Tuning a nanobody against a (2Fe-2S)-binding protein

The target was a (2Fe-2S)-binding protein from Planctomycetota, or possibly one domain of it: MTTLVEVRFLPVDRRAWLTPGSTLLEAGAAAGVEIVTGCTRGMCGTDPVRVREGHEGLRGPAEHERGTLDRMGLGPEWRLACSARVERGPVVVEVGAF

The starting binder was a 125-residue nanobody: DVQLVESGGGLVQPGGSLRLSCAASGRISSNDFIGWFRQAPGKAREFVVAIYWGGILYDAVSLEGRFTISRDNAKNTVYLQINSLRPEDTAVYYCASLRATPTPGGLVLSDDAYWGQGTLVTVSS

The predicted pose of the binder on its target:
Amino acid sequence: MTTLVEVRFLPVDRRAWLTPGSTLLEAGAAAGVEIVTGCTRGMCGTDPVRVREGHEGLRGPAEHERGTLDRMGLGPEWRLACSARVERGPVVVEVGAF
Amino acid sequence: DVQLVESGGGLVQPGGSLRLSCAASGRISSNDFIGWFRQAPGKAREFVVAIYWGGILYDAVSLEGRFTISRDNAKNTVYLQINSLRPEDTAVYYCASLRATPTPGGLVLSDDAYWGQGTLVTVSS
């Protein structure tokens, strides 16, 4: 079954349609959106994005992700793009806000 | 470069059927999909179904088998057959060319900047 979820990346305003379970990072790469990491202590690929809409369609953050976001001082509207798997949409994320 | 033109929308009664057409002018890459989308009043645009242009039909049936996508290579046209229409199917229907990227999580489609203008389907008694 090919039911896809829409993700919209701001401010560049690009969209991707992905199978449930793909990450925001994978969707961004396919849409040509560079997601700049907000790297903290030793973790290459730490990549906070701000969820503007549809956060409830993202698989909830795992303990590691929540812990990393907490250490960065980022509230509940933030997710790590490499870990945030999309289950339902539409989802709107802002890249480069951090 | 490709231009996409939808047609076949109109007013139908619940339980009726329509066939929408998406005629492409120009070359569609064999690695692309043609997808149907719809946007109901006050709702976000949503993906309906897509068909692979490379000659292998992916599972394109959605919404419990009421929507069937097909293509006619000779006419460079993709069709969306909509059966057993319900009032909630009322929307503007769009077709678009989509690039497919495989990922570890599955498949990601992105638009190729080629969208049709839309065709309105109204389901009303």
């Amino acid at each position: 079954m090919t039911t896809l979820v829409e993700v919209r990346f701001l401010p560049v305003d690009r969209r991707a349609w992905l199978t449930p379970g793909s990450t925001l990072l994978e969707a961004g790469a396919a849409a040509g959106v560079e997601i700049v990491t907000g790297c903290t202590r030793g973790m290459c690929g730490t990549d906070p994005v701000r969820v503007r809409e549809g956060h409830e369609g993202l698989r909830g953050p795992a303990e590691h992700e929540r812990g990393t976001l907490d250490r960065m001082g980022l509230g509940p509207e933030w997710r790590l793009a490499c870990s945030a798997r999309v289950e339902r949409g539409p989802v709107v994320v802002e890249v480069g806000a951090f | 470069d490709v231009q996409l033109v939808e047609s076949g929308g109109g007013l139908v009664q619940p339980g009726g059927s329509l066939r929408l057409s998406c005629a492409a002018s120009g070359r569609i890459s064999s690695n692309d999909f043609i997808g149907w989308f719809r946007q109901a009043p006050g709702k976000a645009r949503e993906f309906v179904v897509a068909i692979y242009w490379g000659g292998i039909l992916y599972d394109a049936v959605s919404l419990e088998g009421r929507f069937t996508i097909s293509r006619d290579n000779a006419k460079n046209t993709v069709y969306l057959q909509i059966n057993s229409l319900r009032p909630e199917d009322t929307a503007v229907y769009y077709c678009a060319s989509l690039r497919a990227t495989p990922t570890p999580g599955g498949l990601v489609l992105s638009d190729d900047a080629y969208w049709g203008q839309g065709t309105l389907v109204t389901v009303s008694s």

Residues are numbered sequentially along each chain, without an antibody numbering scheme. The site on the target spanned strand residues around L4 and W17, the neighboring M1, a loop from T19 to S22, and a helix carrying E26, A27, A30 and A31. At the start, the nanobody's framework residues F37 and F47 lay against target W17, its CDR2 reached target T2, and its CDR3 ran along strand, loop and helix. Nothing was measured in a lab: every structure and every effect described here came from prediction.

In the first candidate, under G106->Y in CDR3, the binder's predicted affinity dropped steeply. The glycine had only grazed target T19 and S22, and with tyrosine the complex could not be placed reliably. A large ring may not fit there, or the loop may need glycine's flexibility.

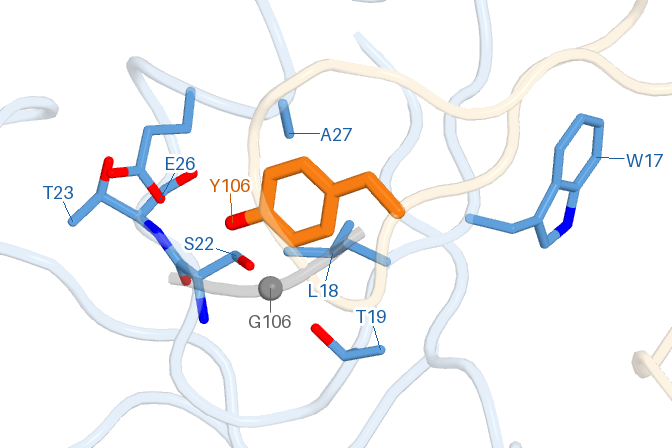
G106->Y overlaid on the earlier pose near target T19 and S22, with the old side chain gray, the new one orange and target residues blue. Each close-up shows one of several predicted models, with close polar atoms joined by dashes; the description keeps to bonds found in a majority of the models.

With L109->P in CDR3, the modelled affinity for the target fell sharply, and no dependable pose emerged. The leucine had rested on target L4 and W17 while pairing backbones with W17. Proline lacks a backbone NH and has a shorter reach, so it plausibly compromised both roles.

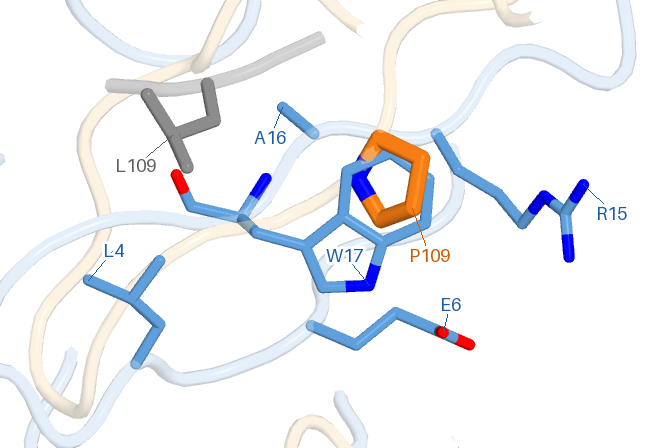
L109->P overlaid on the earlier pose beside target L4 and W17.

The CDR3 replacement T103->I greatly weakened predicted binding. Threonine had sat against target E26, whereas the isoleucine variant had no trustworthy pose. The longer side chain may have been too much for this spot.

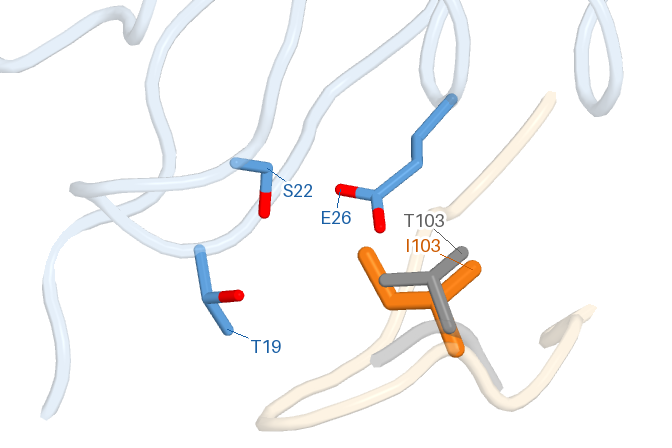
T103->I with target T19, S22 and E26.

L98->I, also in CDR3, was likely a major setback. Leucine had leaned on the ring of target W17, and the model could not settle on a complex for its isomer. The contacts did not explain so large a response to a shifted methyl group.

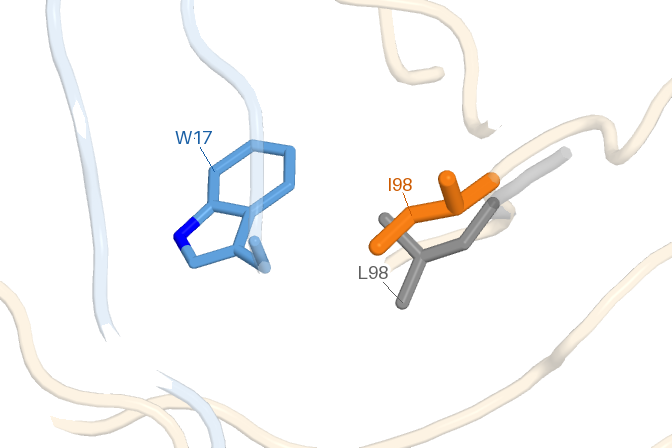
L98->I overlaid on the earlier pose next to target W17.

The T103->S variant was predicted to bind the target far worse. Serine kept the hydroxyl but dropped the methyl of the threonine that had touched target E26, and again the pose was uncertain. A hydroxyl alone was apparently not enough, and the starting design remained the running best.

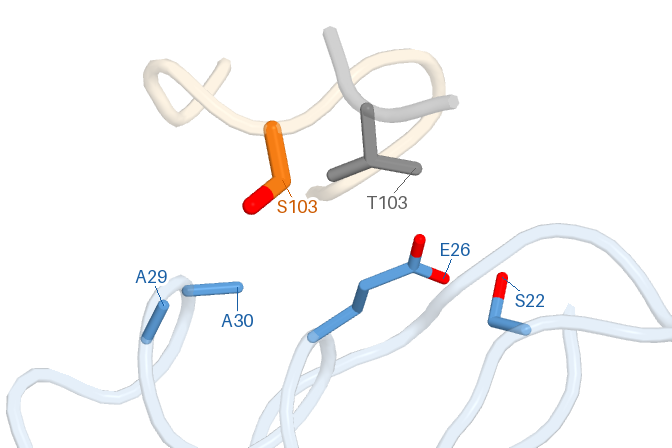
T103->S with target S22, E26 and A30.

V108->I in CDR3, when placed in the running best, shifted predicted binding favorably. Valine had nestled among target L18, A27 and A30, and isoleucine kept those contacts while reaching S22 and E26 too. Its extra carbon probably filled the space between loop and helix more completely. Elsewhere, binder R99 gained a hydrogen bond to the target A30 backbone, while binder G105 lost its bond to target S22 and binder D111 left target W17. I108 was carried forward.

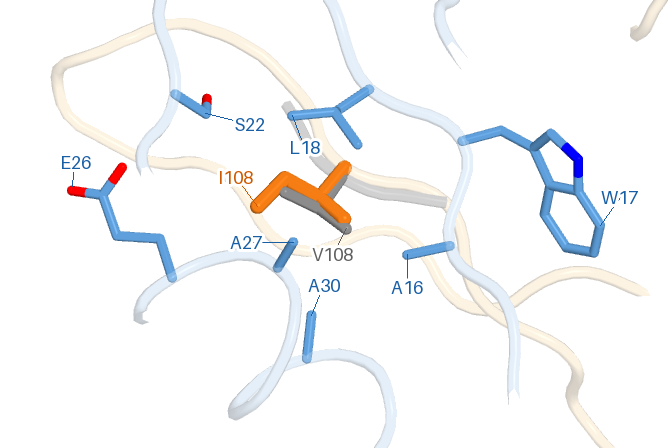
V108->I among target L18, S22, E26, A27 and A30.

Under L57->A in CDR2, computed affinity moved upward. Leucine had made no lasting contact with the target, and alanine just brushed target M1 and T2, while the new bond from binder R99 disappeared. Trimming an idle side chain may have let CDR2 settle closer, though such faint contacts were thin evidence. A57 joined the running best.

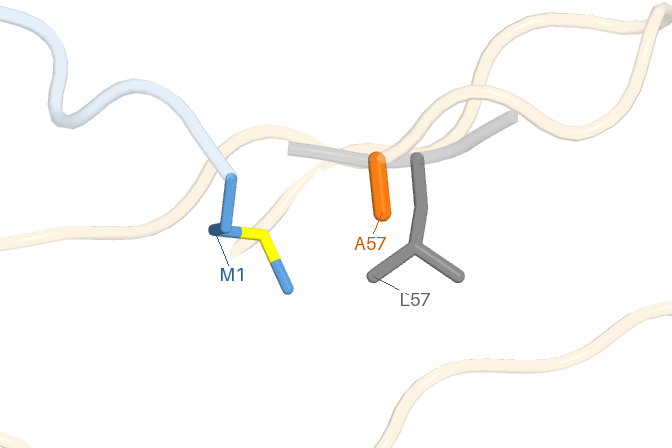
L57->A near target M1.

With T103->K, the binder's predicted affinity fell. By now the threonine was hydrogen-bonded to target S22 as well as touching E26. Lysine traded that bond for packing on S22 and a salt bridge with E26, but binder F47 lost target L4 and binder I108 lost target S22. The charge pair evidently did not make up for the disturbance around a long side chain.

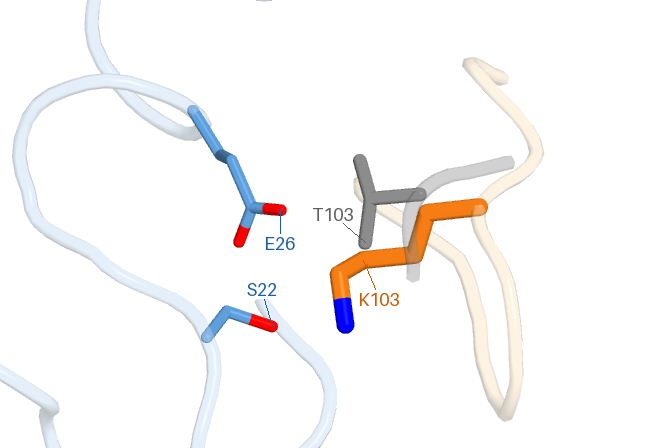
T103->K with target S22 and E26.

The small CDR3 replacement G106->A weakened modelled binding severely. Glycine had skimmed target T19, and alanine skimmed both T19 and S22, but binder T103 and I108 each lost their hold on target S22. Since a methyl and a tyrosine ring both fared badly, this position probably needed glycine's lack of bulk or its backbone freedom.

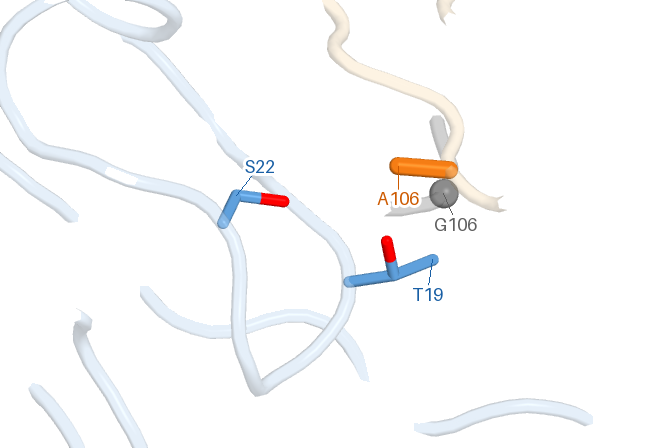
G106->A beside target T19 and S22.

The combination of Y58->N in CDR2 with T101->V and I108->L in CDR3 was likely a large setback. Before it, Y58 had covered target T2 and L4, T101 had touched target A30, and I108 had sat between the target's loop and helix. The variant gave no reliable pose, and the loss could not be pinned on any single replacement.

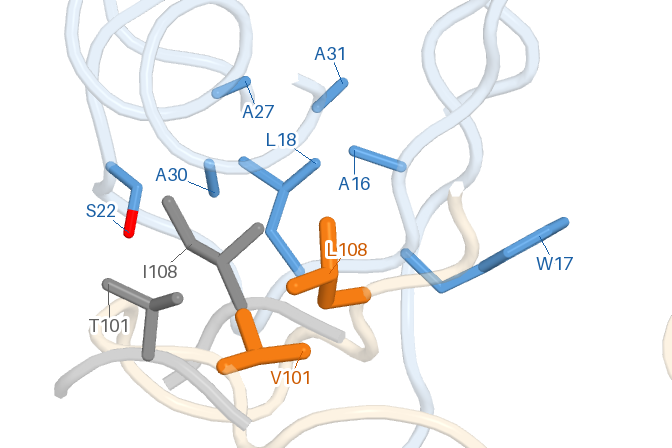
I108->L and T101->V overlaid on the earlier pose near target L18, A27 and A30.

The T103->V variant was expected to bind the target better. Valine gave up the hydrogen bond to target S22 and kept the packing against E26. It has nearly threonine's shape, with a methyl in place of the hydroxyl, which could suit the nonpolar stem of a glutamate. Together with the results for serine, isoleucine and lysine, this suggested that a compact, branched shape mattered more than polarity. V103 entered the running best.

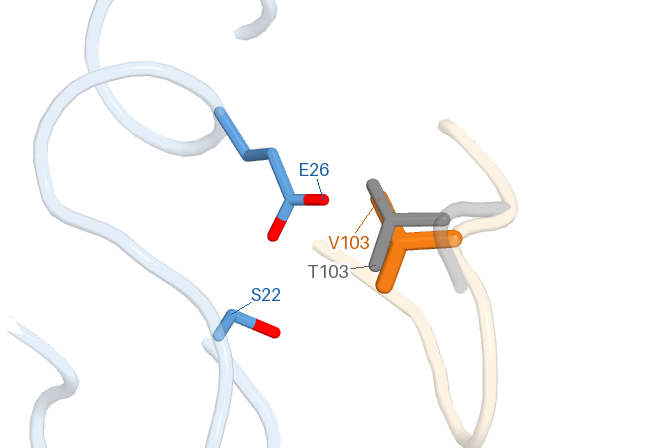
T103->V with target S22 and E26.

Y58->A, when placed in the running best, shifted predicted binding strongly for the worse. The tyrosine had lain across target T2 and L4, and alanine kept no stable contact. Its neighbor, binder D59, also lost packing on target M1 and hydrogen bonds to T2 and T3. The ring seemed to both cover the strand and hold CDR2 in place along it.

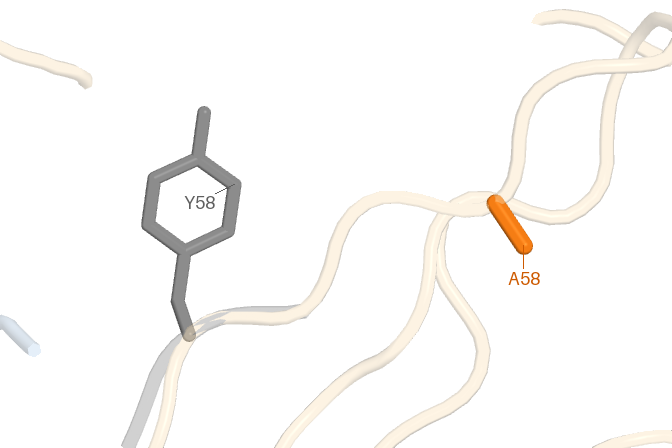
Y58->A, with the old binder overlaid on the new pose and no target residue close enough to draw.

Under D59->L in CDR2, computed affinity moved far downward. Aspartate had touched target M1, paired its backbone with T2 and L4, and hydrogen-bonded to T3. Leucine kept the links to M1 and T2 but lost those to T3 and L4, although binder D111 regained target W17. A nonpolar side chain cannot accept a hydrogen bond, and that loss may have loosened the adjoining backbone pairing.

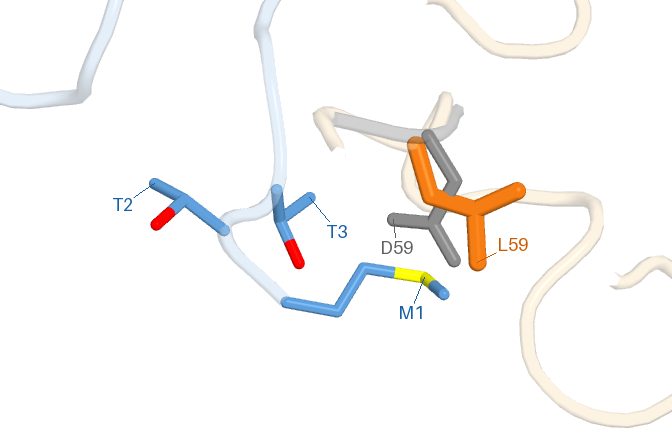
D59->L with target M1, T2 and T3.

With Y52->D in CDR2 and G105->S and L107->V in CDR3, predicted affinity rose. Where glycine had only brushed target T19, serine packed against G21 and hydrogen-bonded to S22, including its backbone. Position 107 kept its backbone bonds to target T19, position 52 had no persistent contact before or after, and binder A57 gained a backbone pairing with target T2. The serine's bonds offered a plausible explanation, but no candidate tested it alone. All three replacements were carried forward.

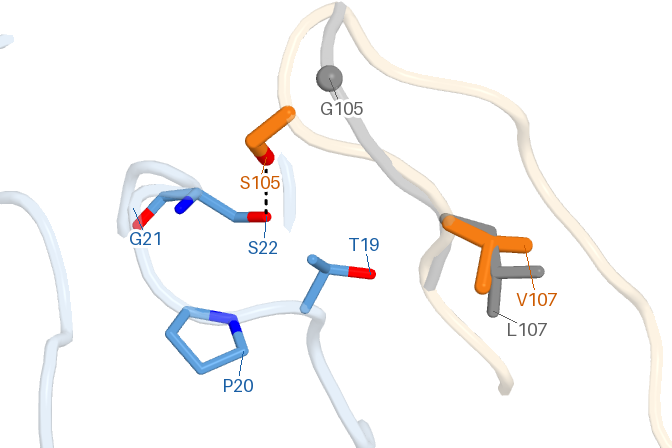
L107->V and G105->S along target T19, P20, G21 and S22.

The replacement L98->I, tried again on this newer binder, left predicted binding about as it was. Leucine by then had only a glancing contact with target W17, isoleucine had no consistent one, and binder S110 lost a hydrogen bond to the target A30 backbone. The same replacement had been very costly in the starting design, so the binder may have come to depend less on this position. L98 stayed.

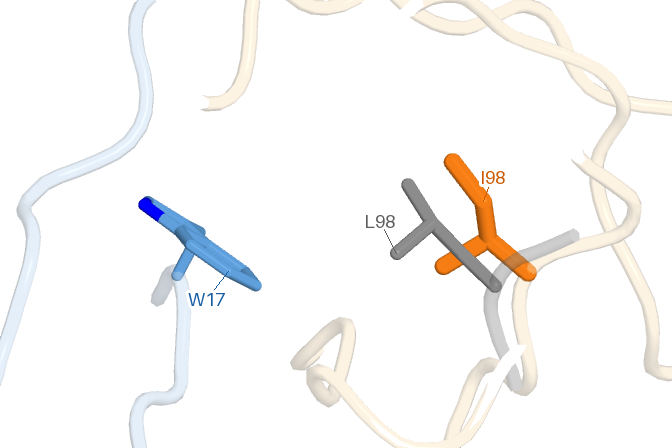
L98->I near target W17.

S105->P was likely a severe setback. Serine's contacts with target G21 and S22 gave way to packing and backbone bonding with T19, and the pose shifted. Binder V107 switched its backbone pairing from target T19 to W17, while binder P104 met target L18 and E26 and binder V103 lost E26. The rigid proline appeared to push CDR3 out of register along the target.

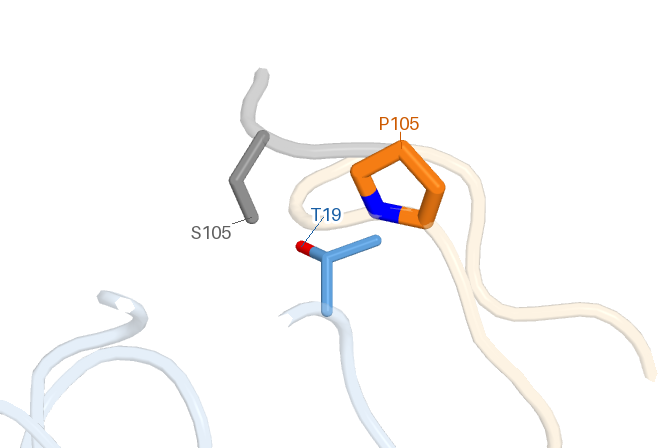
S105->P near target T19, with the old binder overlaid on the new pose.

The T101->S variant was predicted to bind about equally well. Threonine had rested on target A30, and serine made only light contact with it. That methyl group apparently contributed little, and the running best kept T101.

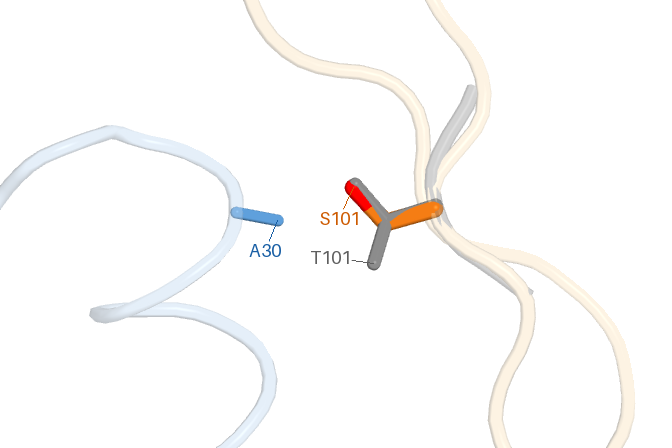
T101->S beside target A30.

Y58->V, V103->F and S110->A, when placed together in the running best, shifted modelled binding very unfavorably. V58 held target L4 but lost T2, and F103 still touched target E26. In CDR3, A110 exchanged serine's hydrogen bond to the target A30 backbone for faint contacts with R15, W17, A30 and A31. Binder A57 also lost its pairing with target T2, and binder S105 lost part of its grip on the target loop. This candidate alone could not apportion the blame.

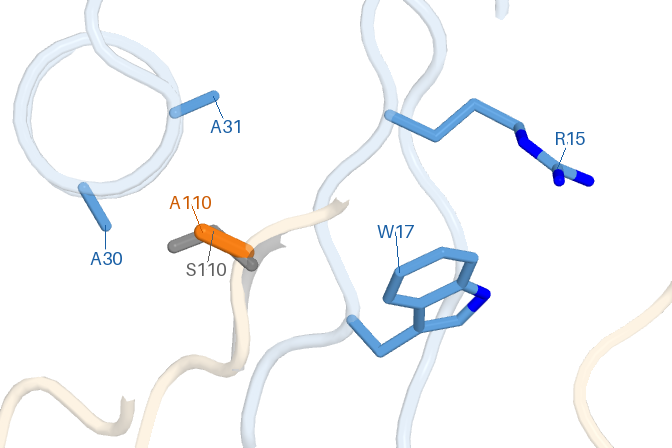
S110->A with target R15, W17, A30 and A31.

Under V103->F by itself, predicted affinity moved steeply downward. Valine had packed against target E26, whereas phenylalanine merely grazed S22, and binder S105 lost its packing on target G21 and its hydrogen bonds to S22. The ring was probably too bulky, in keeping with a narrow size preference at 103. It could have accounted for the preceding drop, though that did not clear the other two replacements.

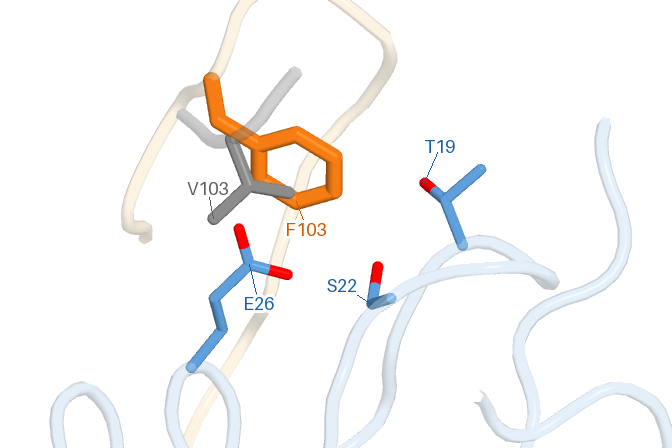
V103->F with target T19, S22 and E26.

The best design overall carried Y52->D, L57->A, T103->V, G105->S, L107->V and V108->I. It had a confidently modelled interface and was predicted to bind far better than the start: DVQLVESGGGLVQPGGSLRLSCAASGRISSNDFIGWFRQAPGKAREFVVAIDWGGIAYDAVSLEGRFTISRDNAKNTVYLQINSLRPEDTAVYYCASLRATPVPSGVILSDDAYWGQGTLVTVSS

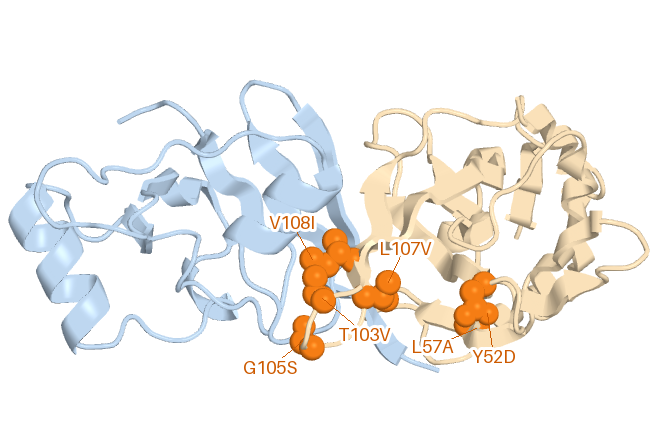
The whole final complex, with the target pale blue, the binder pale orange and side chains that differ from the start as orange spheres.

For this target, the predictions favored a binder that paired backbones at two places and covered the nonpolar surface between them. CDR2 followed target M1 to L4, preferring a small alanine at 57, a tyrosine ring at 58 and a hydrogen-bonding aspartate at 59. In CDR3, V107 paired with target T19 and L109 with target W17, while L109 and the framework's F37 and F47 supplied hydrophobic cover for that tryptophan.

Toward the target's loop and helix, the predictions favored a close fit: isoleucine at binder position 108 against target L18, A27 and A30, a compact branched valine at 103 against target E26, and glycine at 106. Serine at 105 bonded to target S22, though its benefit was seen only alongside other replacements. Positions 98 and 101 tolerated conservative changes in the improved binder. The predictions argued against proline at 105 or 109, adding a side chain at 106, stripping the ring from 58, putting leucine at 59, and going larger or smaller at 103, even to gain a salt bridge.